Designing a minibinder against BolA

The site on BolA, a transcriptional regulator from Gammaproteobacteria, poses two chemical problems at once. An exposed strand offers backbone groups that need hydrogen-bond partners, while the helix beside it mixes greasy and polar side chains. A binder has to satisfy both surfaces from a single position.

Target: MTQDDMALHNQQRMETLKARLTAALSPAQLNIIDDSQHHAGHASAKGGAHFTIEITSTAFQGKTLVQQHRLVYEAAGDLMDSEIHALSIRSKAG

Starting binder, 84 residues: QNPDYRFPPGAKIIVLLLPSGIFMRTQVDPDRPQALVYALSKKQKDEMAAELRRLGVDPDADEPVALSDEQAKRISEKLMAVLQ

All structures and outcomes here reflect a computer model's view of the interface, and none was measured in a lab. At the start, the binder's third strand paired with the target's, with binder A35, V37 and A39 hydrogen bonding through their backbones to target I89, L87 and H85. The binder's other strands lay against target V66, Y73 and M80. Mutations always refer to the binder, and each design was built on the best design so far.

1. The first design combined L16W, S20N and L36I. L16 had grazed target R70, S20 had no steady partner, and L36 lay against target S88. I'd call the set neutral for predicted binding, so the starting design stayed. W16 leaned on target R70, N20 hydrogen bonded to target Y73 and D81, and I36 kept the leucine's contact. The binder also moved, losing contacts at I22 and M24, which may have cancelled the gains.

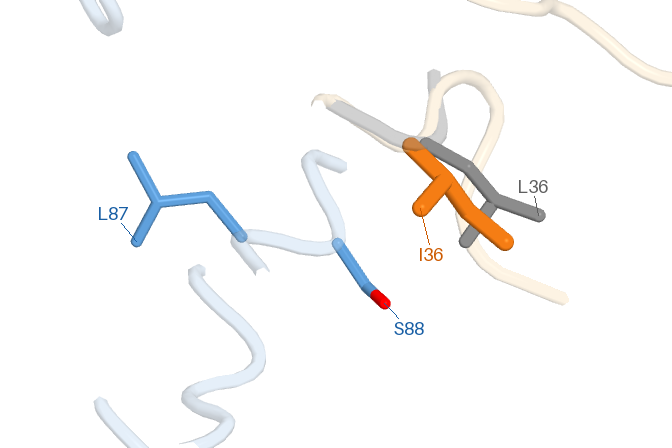
L36I is shown by target L87 and S88, with the old side chain gray, the new one orange and target residues blue. Throughout, dashed lines are the polar contacts of just the one model drawn; the text counts only contacts that most of the models share.

2. T26N, R32K and Y38K came next. T26 had rested on target V66 and Y38 on target A86, while R32 had no regular contact. The predicted outcome was a large loss of binding, with no reliable placement of the binder. Asparagine and lysine may have been too polar for those small hydrophobic partners.

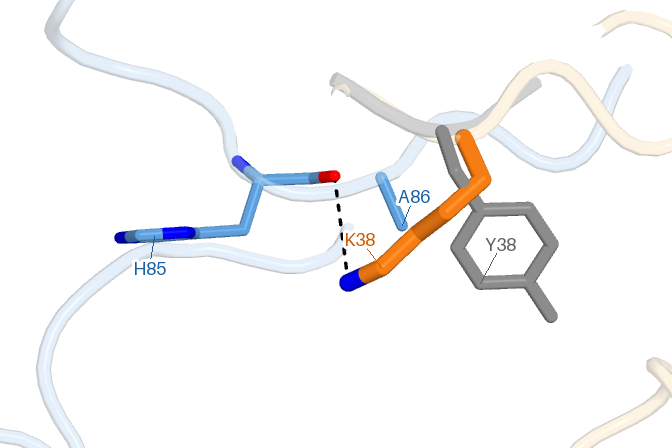
Y38K is shown beside target H85 and A86.

3. L16A, T26L and A39S changed a light contact with target R70, a contact with target V66, and the alanine that met target M80 and H85. When they were introduced, the modelled complex was weaker, and its arrangement was uncertain. Serine could still make the backbone bond, so lost strand pairing was no obvious explanation.

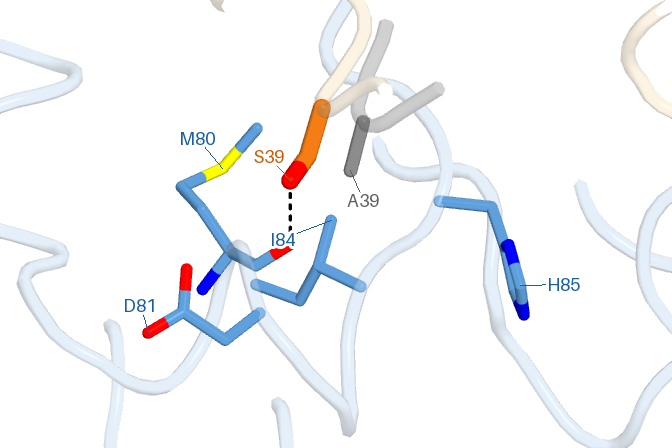
A39S is shown with target M80, D81, I84 and H85.

4. I14W, Y38N and M80Q replaced an isoleucine that brushed target V66, the tyrosine over target A86, and a binder helix methionine with no steady target contact. Carrying them, the binder formed a far weaker predicted interaction than the best design so far and found no settled position. Enlarging I14 or making binder M80 polar might have disturbed the fold, so Y38N could not be blamed alone.

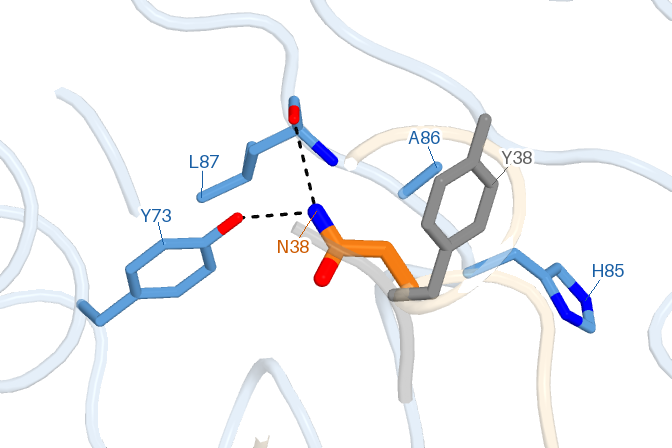
Y38N is shown among target Y73, H85, A86 and L87.

5. In M24Y, L36V and P64F, the old methionine had spanned target V66 and Y73, the leucine met target S88, and the proline met target V66. This variant was expected to bind more weakly than the best design so far. V36 and F64 kept their partners, but Y24 lay on target H69 instead. Binder I22 lost target M80, binder T26 lost target V66, and binder R32 approached target R90. Poorer hydrophobic coverage and repulsion between the arginines probably contributed.

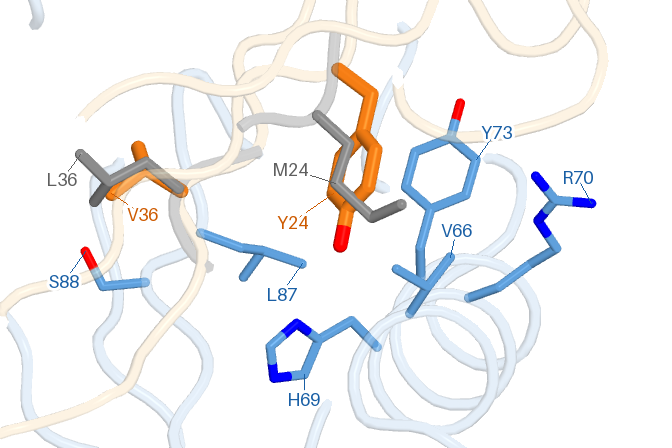
M24Y and L36V are shown with target V66, H69, R70, Y73, L87 and S88.

6. I14M and L16K altered residues that only skimmed target V66 and R70, and V37I enlarged the valine against target Y73. Their predicted effect was to weaken binding greatly, leaving no dependable model of the complex. A lysine near target R70 could have been repelled, though nothing separated its effect from the others.

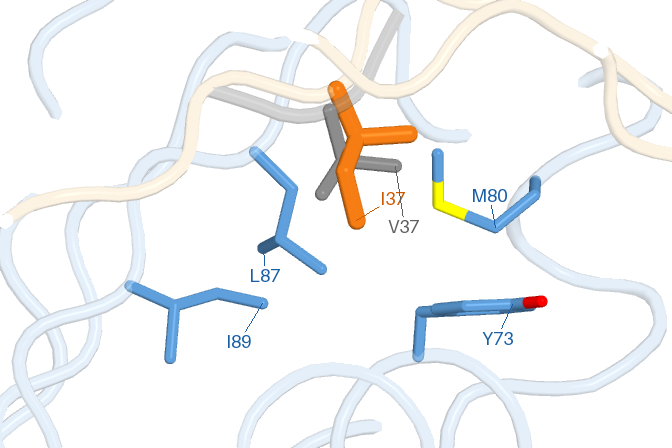
V37I is shown with target Y73, M80, L87 and I89.

7. A35R, L36M and Y38D all fell on the pairing strand, where A35 had touched target H69, L36 target S88, and Y38 target A86. I'd call them a heavy loser for predicted binding. The binder could not be placed with confidence, perhaps because arginine lacked room where alanine had fitted and aspartate was a poor cover for a methyl group.

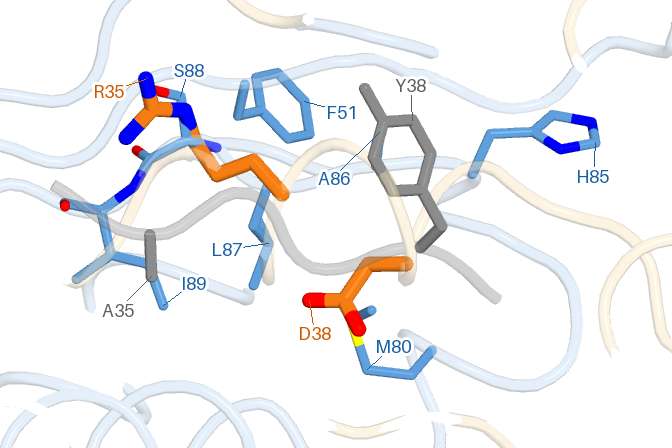
Y38D and A35R, laid onto the earlier design's pose, are shown with target F51, M80 and H85 through I89.

8. T26L, A35Y and Y38P replaced residues contacting target V66, H69 and A86, respectively. The computed outcome was a steep loss of binding, without a trustworthy arrangement. Proline lacks an amide hydrogen and fits poorly within a strand, so it may have distorted the pairing edge while tyrosine crowded position 35.

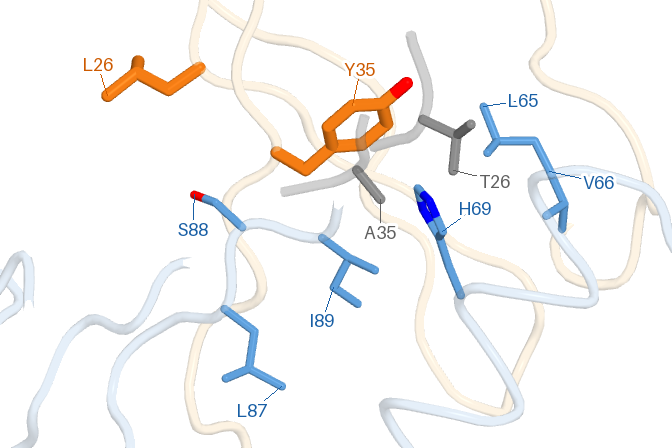
A35Y and T26L are shown with target L65, V66, H69, L87, S88 and I89.

9. A35Y was then combined with I22M and L83H. A35 had sat against target H69 and I22 against target Y73 and M80, while L83 had no steady partner. With these introduced, the predicted complex was much weaker and poorly defined. Every enlargement of A35 so far had accompanied a loss, suggesting little space between the target's helix and strand.

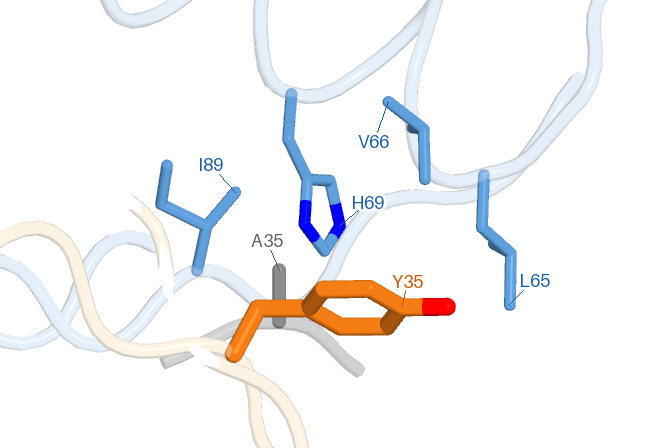
A35Y is shown with target L65, V66, H69 and I89.

10. I22Q, V37E and P64M changed the two aliphatic side chains at target Y73 and the proline at target V66. Carrying them, the binder made a far weaker modelled interaction, with no clear docking position. Burying glutamine and especially glutamate is costly without polar partners, which likely mattered on this greasy patch.

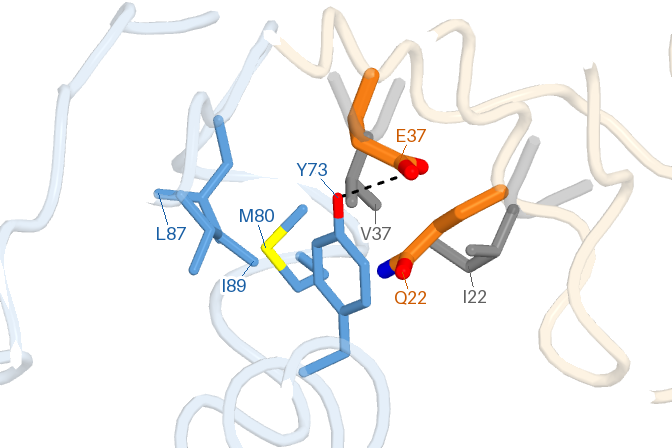
V37E and I22Q are shown with target Y73, M80, L87 and I89.

11. L16T, Y38F and A39P altered the slight contact with target R70, the ring over target A86, and the alanine backbone-bonded to target H85. This variant was predicted to bind much more weakly than the best design so far, and its placement was unresolved. Proline cannot donate a backbone hydrogen bond, making A39P a natural suspect.

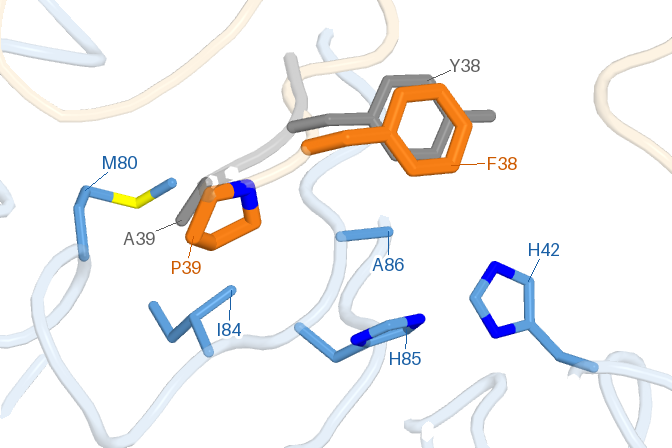
A39P and Y38F are shown with target H42, M80, I84, H85 and A86.

12. Y38F was paired this time with T26R and Q44E. Y38 had covered target A86, T26 had touched target V66, and Q44 had no regular contact. Together they sharply weakened predicted binding and gave no credible complex. Arginine may have suited the valine surface poorly, or the tyrosine hydroxyl may have mattered in a way the contacts did not reveal.

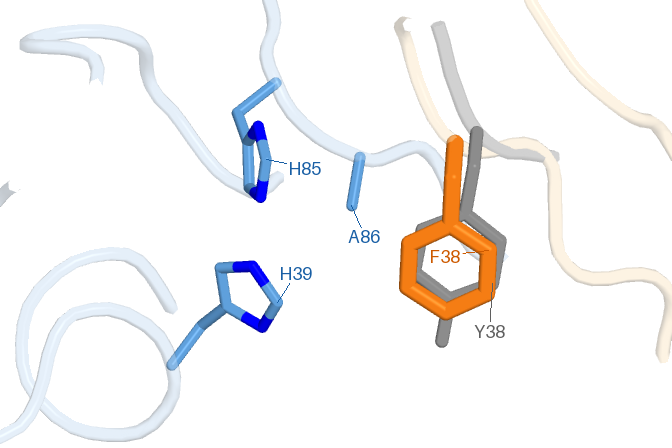
Y38F is shown with target H39, H85 and A86.

13. P33N, L36K and P64V replaced residues lying against target L65, S88 and V66, respectively. I'd call this set a loser for predicted binding, and the binder's position was again uncertain. Removing both prolines may have loosened the loops that met the target helix.

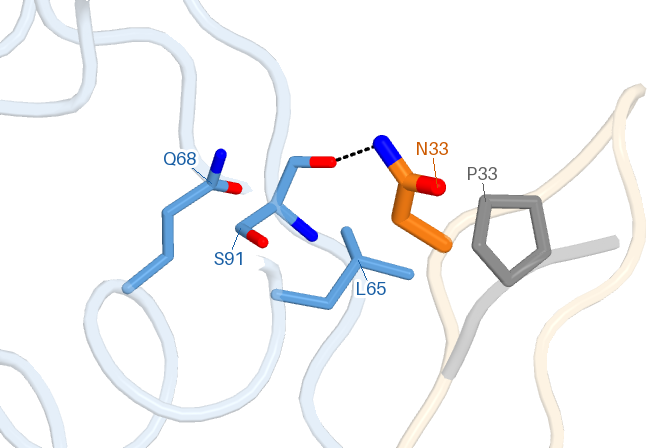
P33N is shown with target L65, Q68 and S91.

14. P19K and F23Y changed residues with no steady target contact, and V37I again enlarged the valine against target Y73. The predicted outcome was a large gain in binding, and this became the best design so far. The binder shifted, and Y23 lay against target V66 and H69, hydrogen bonding to the histidine. I37 kept its backbone bond and bridged target Y73 and I89, while K19 only brushed Y73. Binder S20, R25 and A39 gained contacts with target Y73, L65 and H85 as I22 and M24 lost contacts. A polar-tipped ring and an extra methyl plausibly improved the fit, but neither was isolated. The result suggested that V37I's companions had caused the trouble in design 6.

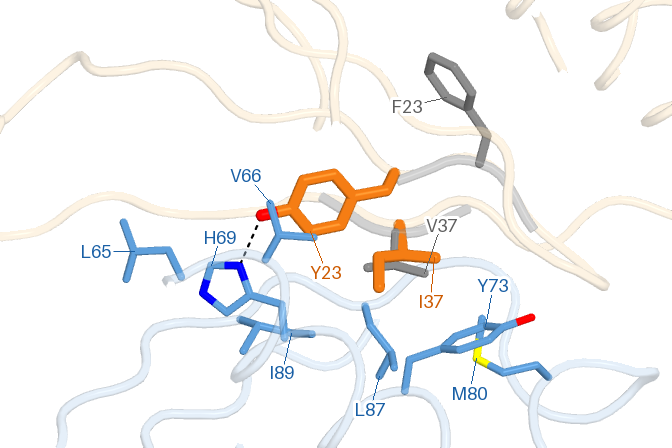
V37I and F23Y are shown with target L65, V66, H69, Y73, M80, L87 and I89.

15. On this new background came Y5H, G21K and Q34M. Y5 had grazed target H50, G21 target Y73, and Q34 target S88, I89 and R90. Once they were introduced, the computed complex was weaker. K21 reached target Y73 and M80, and M34 rested on target S88 and R90, but H5 had no steady partner. Hydrogen bonds from binder S20 to target Y73 and binder D62 to target R70 disappeared, as did A39's contact with target M80. Those losses apparently outweighed the added packing.

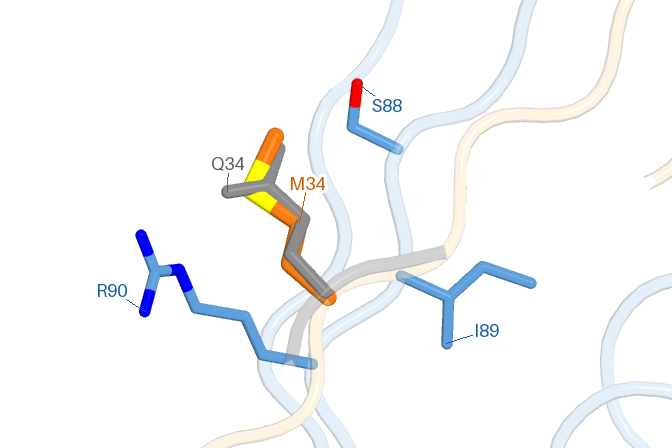
Q34M is shown with target S88, I89 and R90.

16. Y5W, Y23L and A35T changed the light contact with target H50, the tyrosine at target V66 and H69, and the alanine also touching H69. Carrying these, the binder formed a far weaker predicted interaction and had no reliable position. Leucine could not supply the tyrosine's hydrogen bond, and even threonine may have crowded position 35.

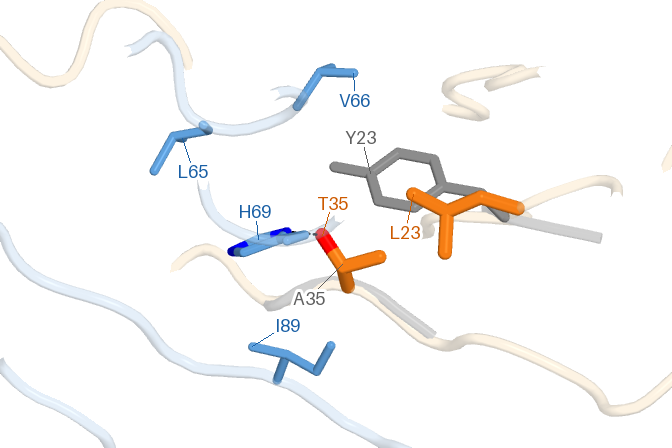
A35T and Y23L are shown with target L65, V66, H69 and I89.

17. Before L16Y, A39R and L83A, L16 had skimmed target V66 and R70, A39 had nestled against target M80 and H85, and L83 had brushed that histidine. The variant was expected to bind far more weakly than the best design so far. Yet Y16 hydrogen bonded to target R70, and R39 to the backbone of target S82 and I84. R39 no longer touched target M80, A83 had no steady contact, and binder D62 lost its bond to target R70. Exposed hydrogen bonds may have been a poor trade for snug packing, though the contacts did not fully explain so large a drop.

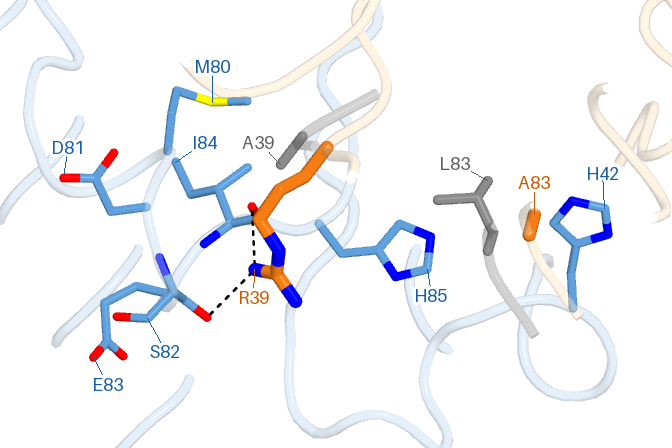
A39R and L83A are shown with target H42 and M80 through H85.

18. N2P, D4Y and L36I replaced an asparagine with no steady partner, an aspartate grazing target H50, and a leucine lightly touching target H50, A86, L87 and S88. They strengthened predicted binding, giving a new best design so far. Y4 lay against target A43 and I36 settled on target A86, while P2 made no regular contact. The tyrosine probably added hydrophobic surface, and isoleucine favors strands, but L36I had also appeared in neutral design 1 and the credit could not be divided.

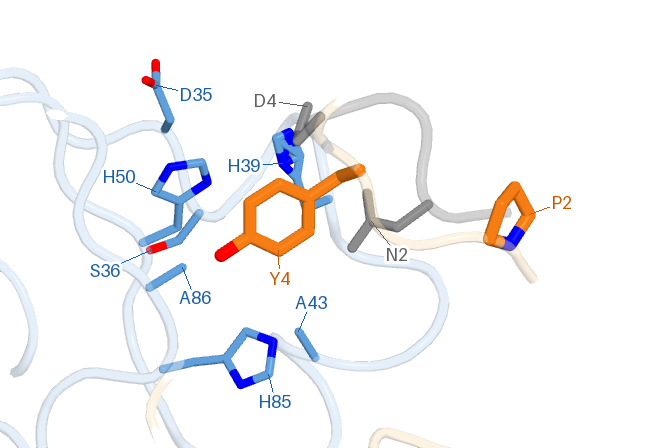
D4Y and N2P are shown with target D35, S36, H39, A43, H50, H85 and A86.

19. Y23L, R25Y and I36N replaced the tyrosine at target V66 and H69, the arginine against target L65, and the isoleucine on target A86. I'd call them a big loser for predicted binding. The binder moved, and although N36 hydrogen bonded to target S88, neither L23 nor Y25 held a steady contact. Losing this grip on the helix was the likely cause.

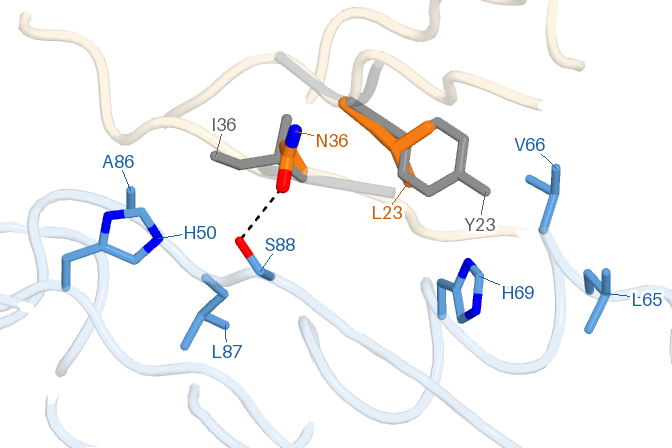
I36N and Y23L are shown with target H50, L65, V66, H69, A86, L87 and S88.

The best overall was design 18, which carried P19K, F23Y and V37I along with N2P, D4Y and L36I. It had a confidently modelled interface and far stronger predicted binding than the start.

Final binder: QPPYYRFPPGAKIIVLLLKSGIYMRTQVDPDRPQAIIYALSKKQKDEMAAELRRLGVDPDADEPVALSDEQAKRISEKLMAVLQ

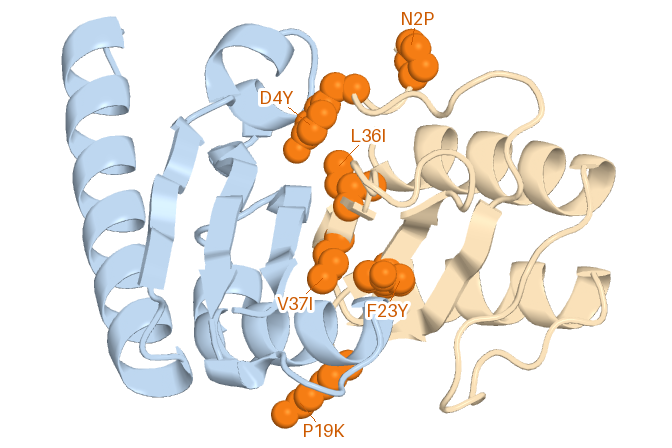
The whole final complex is shown with the target pale blue, the binder pale orange and side chains that differ from the start as orange spheres.

For this target, the predictions favor a binder strand paired to target H85, L87 and I89, with small alanines at binder positions 35 and 39 and isoleucine at 37 between target Y73 and I89. They favor isoleucine at 36 and tyrosine at 38 over target A86, tyrosine at 23 to cover target V66 and hydrogen bond to H69, and tyrosine at 4 against target A43. Binder L18, R25, P33 and P64 complete the packing on the target helix, and S20, D62, L83 and Q84 add peripheral hydrogen bonds. The predictions disfavor proline or charge in the pairing strand, bulk at 35 or 39, leucine at 23, and trading hydrophobic contacts for exposed hydrogen bonds. Since mutations always came in groups, each of these preferences remains an inference.